User: Which surface of the target does this antibody Fv cover? The target is a bacterial PTS sugar transporter subunit IIA.

Target sequence: MIEGIGIVLVTHEGLGGALVDTCVAITGTLENLTHVAVMASDGVGEVRENIDRAINSVKGDRGAILLVDMFGGTPSNISLSFLAEGKVEVVTGVNLPMLLKVAAFDSTTSLDEAARMLRDYGRQHIKVAAEYLSGK

Starting Fv: VH: QVQLKQSGPGLVAPSQSLSITCTVSGFSLSDRPVSWVRQPPGKGLEWLGVIGISSATNYNSALKSRLTISKDNSKSQVFLKMNSLQSEDTARYYCASPRSNGPNLKYWGQGTSVTVSA VL: DVLMTQSPLSLPVSLGDQASISCRSSQSLVNILGTSMLEWYLQKPGQSPKLLIYKASNRASGVPNRFSGSGSGTDFTLKISRVEAEDLGVYYCFQLSQFPYTFGGGTKLEIK

The two are predicted to dock like this:
């Protein structure tokens, strides 16, 4: 039985797999996380079925979050069809900080709150180095 | 139910290459990494390397010049190749995988005994 | 590479005894989440190794509660509160903090 919030990366090509491998190398184990690679040759029905299967493989008591590589692409558009309040949420623009934040979730965070935390954490960890180092 | 089944030769001549195939079932190689471990007769376990879900590899430092780990997701197969075998490479070779994504060694193949005759 | 040192190499016991096995790493195994990336495995004669403990102290599914792991950073201990015949074999610690991953040399638990 899987507890908490399930995470599915839905990305173009092998991007999600590379992000997961990198996160695992840093943190060790990522329970309740999987990915779906969307290949250019995939049909919409096939992609939808793969995402549905992935959600069910990781979904916990508090639902699932789909982490999508970019807004406006095929992974994003199909993932949006799975939106369901309190059950499935979608966050775009996945980056490595977001995955590291997933590994740090505690058991009390609601689905909606977790999605906002991932968005905010991912944005907070994007820096322009000169601005950061100057203290401005 | 997760299973890892290994195949490959049991006797290898010195300086030749070893090739072992690990066929997995109960999960997709796009979802979980697969590791290789060996154990010389009467000795301890030695980690050889891992292939990630992206096919990225990491190897034992002492062996990396002779090791190649690769996979074919569509056939659910992971391959270990080791070149320039010596008698010290005589061991039982295992593939192993985690319960989910991660580097732990929850499920193990049956092992392949490899003897490198002098 | 991270060197893993186990002691003792051989631990003779009587059934029902408490057993304690030590593992020390040459550097900290704590990851950026504060988790010690240390596992314990048991290999019974003629069998593949089996995962007992992960993240230093968490029992794997199906592992009896007489097994407990403790420690953090560089020093780790596996305890068996009442040794049973099925517990005999070789115990290995294994670090997953950084590549290349490494095993300890093993500790053989055997009857006196």
């Amino acid at each position: 039985m899987i507890e908490g919030i399930g995470i599915v990366l839905v990305t173009h090509e092998g991007l999600g797999g590379a992000l997961v491998d990198t996160c695992v190398a840093i943190t060790g184990t990522l329970e309740n996380l999987t990915h779906v690679a969307v290949m250019a040759s995939d049909g919409v029905g096939e992609v939808r079925e793969n995402i549905d299967r992935a959600i069910n493989s990781v979904k916990g008591d508090r639902g699932a979050i789909l982490l999508v590589d970019m807004f406006g692409g095929t992974p994003s558009n199909i993932s949006l069809s799975f939106l369901a309040e309190g059950k499935v949420e979608v966050v775009t623009g996945v980056n490595l900080p977001m995955l590291l934040k997933v590994a740090a979730f505690d058991s009390t965070t609601s689905l909606d709150e977790a999605a906002r935390m991932l968005r905010d954490y991912g944005r907070q960890h994007i820096k322009v180095a000169a601005e950061y180092l100057s203290g401005k | 139910q997760v299973q890892l089944k290994q195949s490959g030769p049991g006797l290898v001549a010195p300086s030749q290459s070893l090739s072992i195939t690990c066929t997995v079932s109960g999960f997709s190689l796009s979802d979980r990494p697969v590791s290789w471990v060996r154990q010389p007769p009467g000795k301890g376990l030695e980690w050889l390397g891992v292939i990630g879900i992206s096919s990225a590899t990491n190897y034992n430092s002492a062996l990396k010049s002779r090791l190649t780990i690769s996979k074919d997701n569509s056939k659910s197969q992971v391959f270990l190749k080791m070149n320039s075998l010596q008698s010290e490479d005589t061991a039982r070779y295992y593939c192993a995988s985690p319960r989910s994504n991660g580097p732990n060694l929850k499920y193990w193949g049956q092992g392949t005994s490899v003897t490198v005759s002098a | 590479d991270v060197l893993m040192t186990q002691s003792p190499l051989s631990l003779p016991v009587s059934l029902g005894d408490q057993a304690s096995i030590s593992c020390r790493s040459s550097q900290s195994l704590v990851n950026i989440l504060g988790t010690s990336m240390l596992e314990w495995y048991l290999q019974k004669p003629g069998q593949s190794p089996k995962l007992l403990i992960y993240k230093a102290s968490n029992r794997a599914s199906g592992v009896p509660n007489r097994f407990s792991g403790s420690g953090s950073g560089t020093d780790f201990t596996l305890k068996i509160s009442r040794v049973e015949a099925e517990d005999l074999g070789v115990y290995y610690c294994f670090q997953l903090s950084q590549f290349p991953y490494t095993f300890g040399g093993g500790t053989k638990l055997e009857i006196k």

Reply: The modelled site spans a helix, the loop and strand that follow it, and part of another helix. Every structure and outcome here is computed, with a prediction rather than an experiment deciding each verdict. Numbering runs sequentially along each chain, without an antibody scheme.

User: What does heavy-chain S55H do in the first trial?

Reply: It is inferior to the start by the score. Neither version of this CDR-H2 position gives a reliable placement on the target, so contacts cannot explain why.

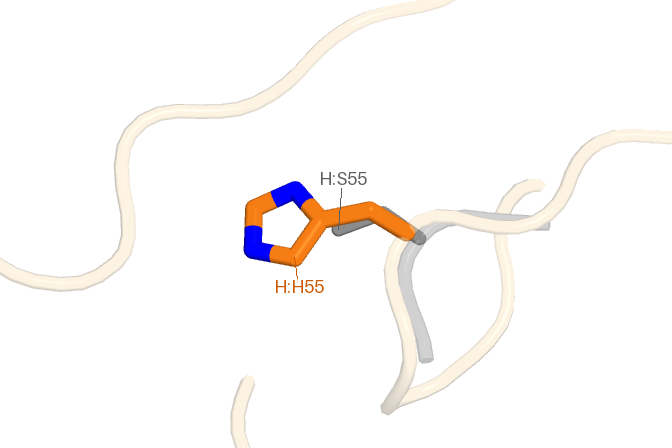
Heavy-chain S55H, old side chain gray and new orange, with no target residue (otherwise blue) near enough to draw. In every panel, a dashed line is a polar contact in that particular model; the text counts only contacts that most of the models share.

User: And heavy-chain S30N/S54Y/G102M?

Reply: The calculation disfavors it. Side chains grow in all three heavy-chain CDRs, but the placement stays uncertain, and no single substitution can be blamed.

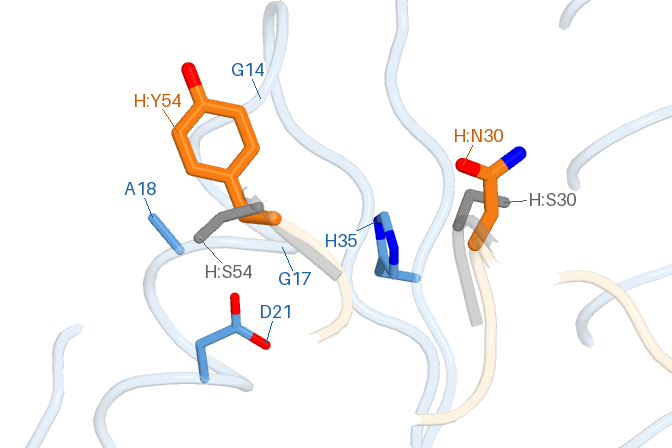
Heavy-chain S30N/S54Y with target G14, G17, A18, D21 and H35.

User: What about heavy-chain N101Y?

Reply: It is expected to hurt. An aromatic ring replaces a small amide in CDR-H3, with no dependable contacts to interpret. The start remains the current lead.

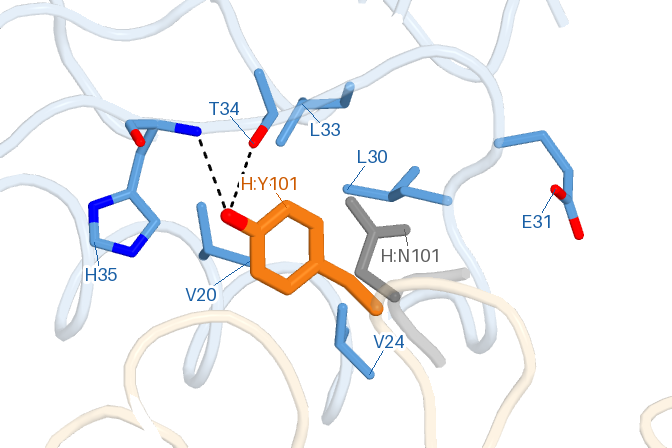
Heavy-chain N101Y with target V20, V24, L30 and L33.

User: How does heavy-chain G52W fare?

Reply: It gives a better predicted binder and becomes the current lead. The Fv now has a credible placement, with this CDR-H2 tryptophan resting against target D21, V24 and A25. Its broad ring probably covers helix surface that glycine cannot reach.

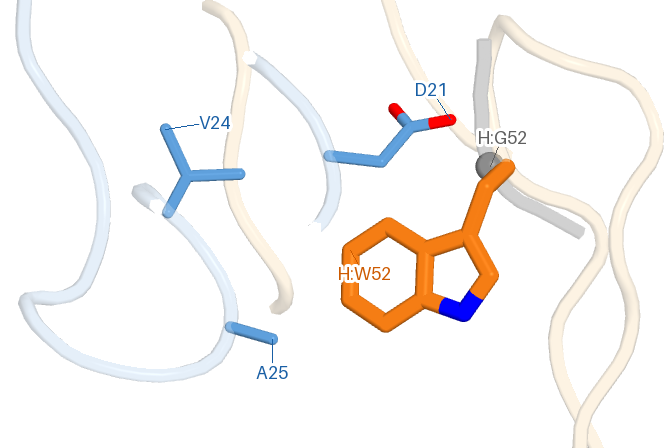
Heavy-chain G52W with target D21, V24 and A25.

User: What happens with light-chain L96V?

Reply: It is predicted to be harmful. The CDR-L3 leucine only grazes target A25, yet with valine the placement becomes uncertain. So faint a contact hardly explains this; leucine may help support the binder's loops.

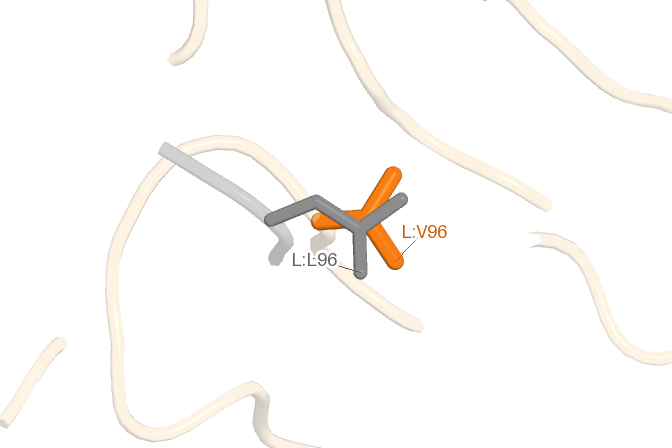
Light-chain L96V, with no target residue near enough to draw.

User: And heavy-chain S30D/S100A with light-chain N31I?

Reply: That variant is far inferior by the score. In the current lead, the heavy-chain S30 backbone hydrogen-bonds to target H35, heavy-chain S100 lies against target E31, and light-chain N31, in CDR-L1, hydrogen-bonds to the target I26 backbone. The variant cannot be placed reliably. Isoleucine cannot make asparagine's bond, but this trial does not separate the substitutions.

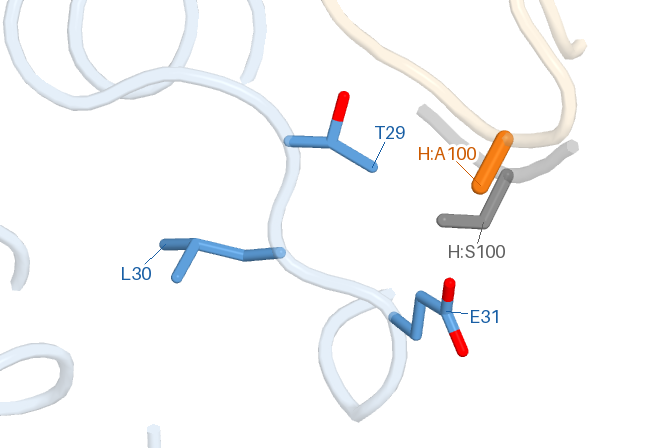
Heavy-chain S100A with target T29, L30 and E31.

User: What comes of heavy-chain D31N/G102Q/P103N?

Reply: The calculation favors it, and all three join G52W in the current lead. Heavy-chain positions 31 and 102 touch the target only lightly, before and after. In CDR-H3, proline 103 simply rests on target G28, whereas asparagine contacts both V24 and G28, hydrogen-bonds to the V24 backbone and pairs its own backbone with that of G28. These bonds may outweigh the losses elsewhere: heavy-chain I53 against target V20, heavy-chain N101 against target V24, and the salt bridge from heavy-chain R99 to target E31.

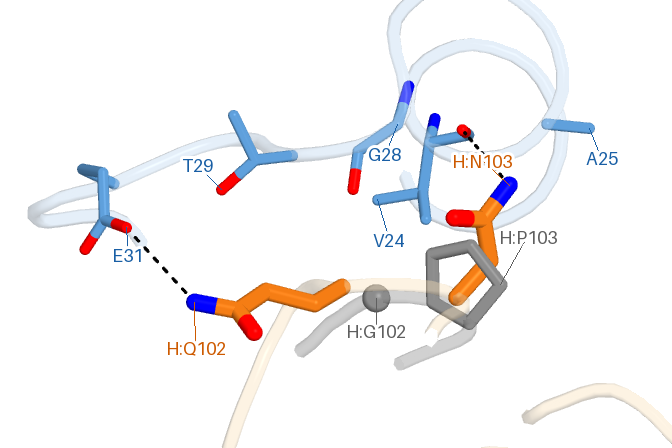
Heavy-chain G102Q/P103N with target V24, G28 and T29.

User: How does heavy-chain N103T compare?

Reply: It makes a poorer predicted binder. Threonine keeps the packing and the backbone bond to target G28, but loses the bond to the V24 backbone. Although heavy-chain I53 regains target V20, asparagine's longer polar reach appears to matter more.

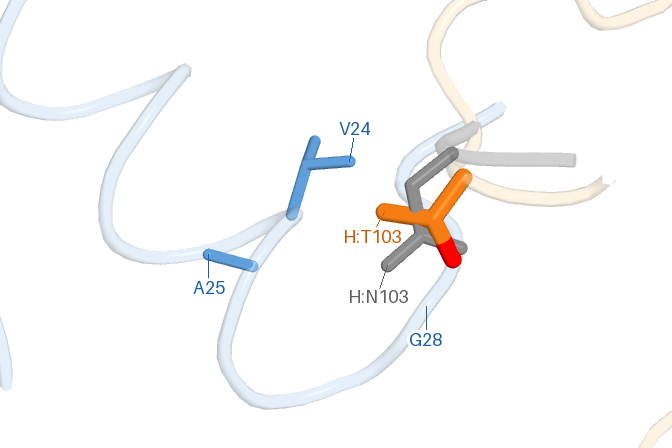
Heavy-chain N103T with target V24, A25 and G28.

User: And heavy-chain N31D?

Reply: This reversal is predicted to be harmless, ranking about level, and the current lead keeps asparagine. Either CDR-H1 residue just brushes target T34 and H35. That suggests the earlier triple substitution owes its gain to CDR-H3.

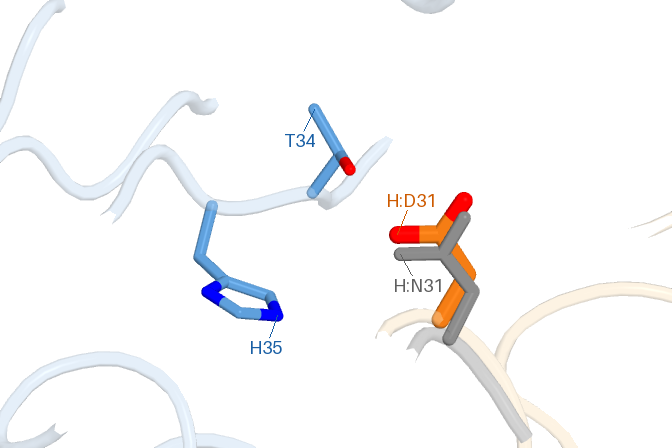
Heavy-chain N31D with target T34 and H35.

User: What does light-chain N31Y do?

Reply: It is expected to hurt greatly. Asparagine only skims target I26 and T27 in the current lead, yet tyrosine leaves no trustworthy placement. The ring may be too large for this spot.

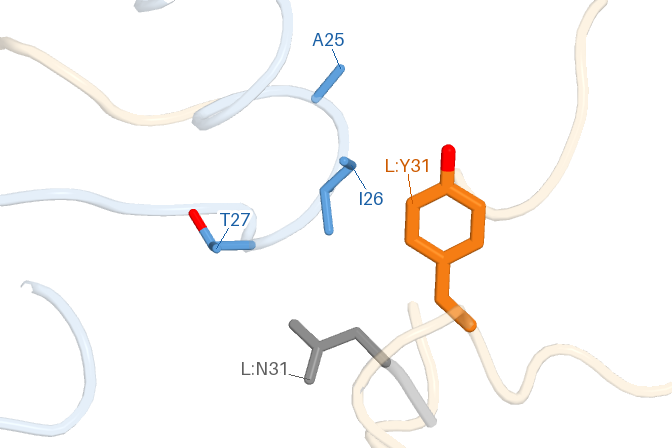
Light-chain N31Y with target A25, I26 and T27.

User: And light-chain N31L?

Reply: It is strongly disfavored too, and the light contacts again give way to an uncertain placement. Leucine is close to asparagine in size, so bulk alone is an unlikely cause. Both replacements lack the amide that bonds to the target I26 backbone in the previous lead, which may be what counts.

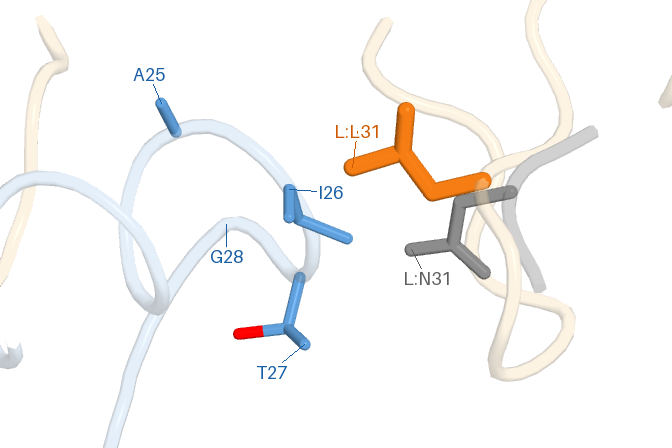
Light-chain N31L with target A25, I26, T27 and G28.

User: What about heavy-chain N101Y/Q102R/N103T?

Reply: It is inferior by the score. Tyrosine gains contact with target V20 and keeps the backbone pairing with L30, but loses the side-chain bonds to the L30 and L33 backbones, along with a bond to T29. Arginine, replacing a loosely engaged glutamine, lies against target T29 and forms a salt bridge with E31. Threonine again loses the bond to target V24. The new contacts apparently fail to repay the lost bonds, though N103T is disfavored even alone, so the others' shares are unclear.

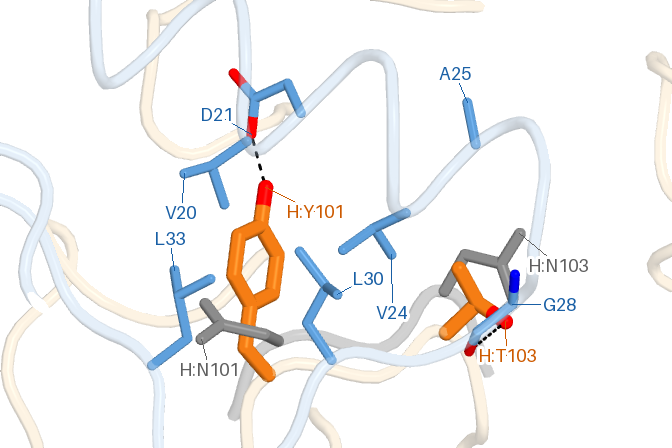
Heavy-chain N101Y/N103T with target V20, V24, G28, L30 and L33.

User: How does heavy-chain S54Y fare with light-chain N31G/Y101V?

Reply: The result is a far poorer predicted binder, with no dependable placement. In the current lead, heavy-chain S54 sits against target A18 and hydrogen-bonds to D21 through both backbone and hydroxyl. Light-chain N31 grazes target I26 and T27, and light-chain Y101, in CDR-L3, grazes A25. Crowding at the helix or loss of the light-chain amide could contribute, but neither is isolated.

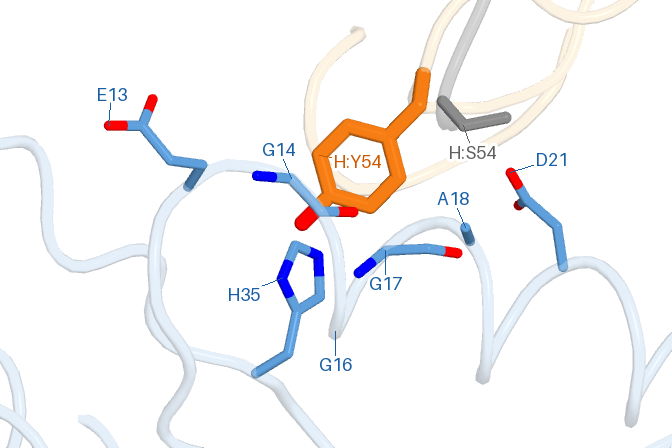
Heavy-chain S54Y laid onto the earlier design's pose, with target G17, A18 and D21.

User: What happens with heavy-chain S100K?

Reply: It is superior by the score and becomes the current lead. This CDR-H3 serine has no consistent target contact, while lysine hydrogen-bonds to target T34, probably thanks to its length. Heavy-chain N31 also gains a hydrogen bond to target H35.

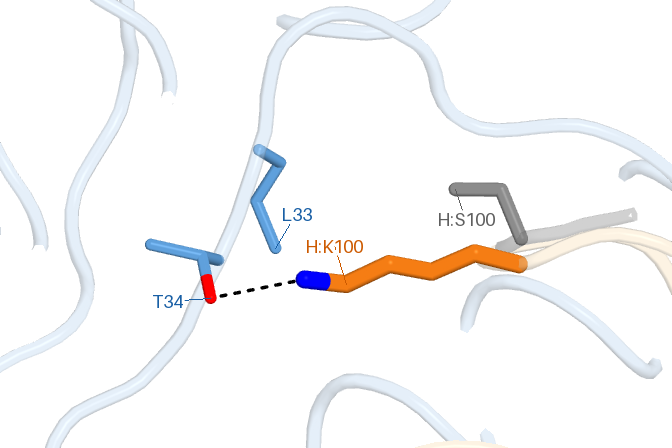
Heavy-chain S100K with target L33 and T34.

User: Which design is best overall?

Reply: The one carrying heavy-chain D31N/G52W/S100K/G102Q/P103N, with the light chain unchanged. It is a far better predicted binder than the start, and its interface is modelled with moderate confidence.

Its sequences: VH: QVQLKQSGPGLVAPSQSLSITCTVSGFSLSNRPVSWVRQPPGKGLEWLGVIWISSATNYNSALKSRLTISKDNSKSQVFLKMNSLQSEDTARYYCASPRKNQNNLKYWGQGTSVTVSA VL: DVLMTQSPLSLPVSLGDQASISCRSSQSLVNILGTSMLEWYLQKPGQSPKLLIYKASNRASGVPNRFSGSGSGTDFTLKISRVEAEDLGVYYCFQLSQFPYTFGGGTKLEIK

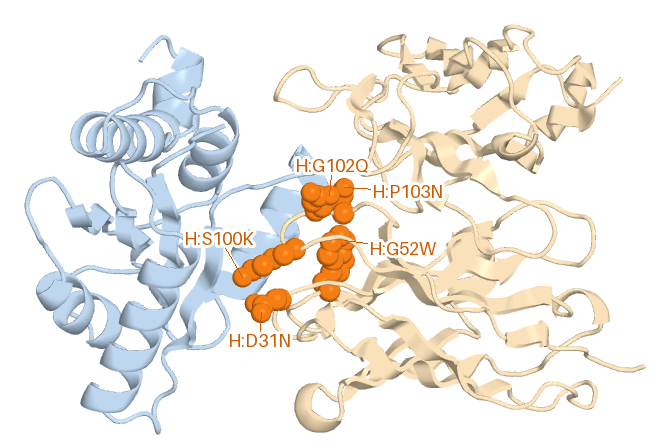
The whole final complex, target pale blue and binder pale orange, with side chains that differ from the start as orange spheres.

User: So what does this target want from a binder?

Reply: The predictions favor covering its helix and hydrogen-bonding to the exposed backbone beyond. On the heavy chain, that means tryptophan at 52 against the helix and asparagine at 103 at its end. A long polar side chain, lysine, at 100 reaches the target strand. Contacts also support a small hydroxyl at heavy-chain 54 for target D21, and asparagine at heavy-chain 101 for the target L30 and L33 backbones.

On the light chain, the predictions favor keeping the amide of N31 and the leucine at 96. Light-chain I32, L33 and M37 add nonpolar contact around target I26 to G28, L100 and A104, and light-chain K55 bonds to target T29, though no trial tests these.

Above all, the calculation argues against hydrophobic or aromatic replacements at light-chain 31. It also disfavors threonine at heavy-chain 103, histidine at heavy-chain 55 in the starting design, and every tested variant with tyrosine at heavy-chain 54 or 101.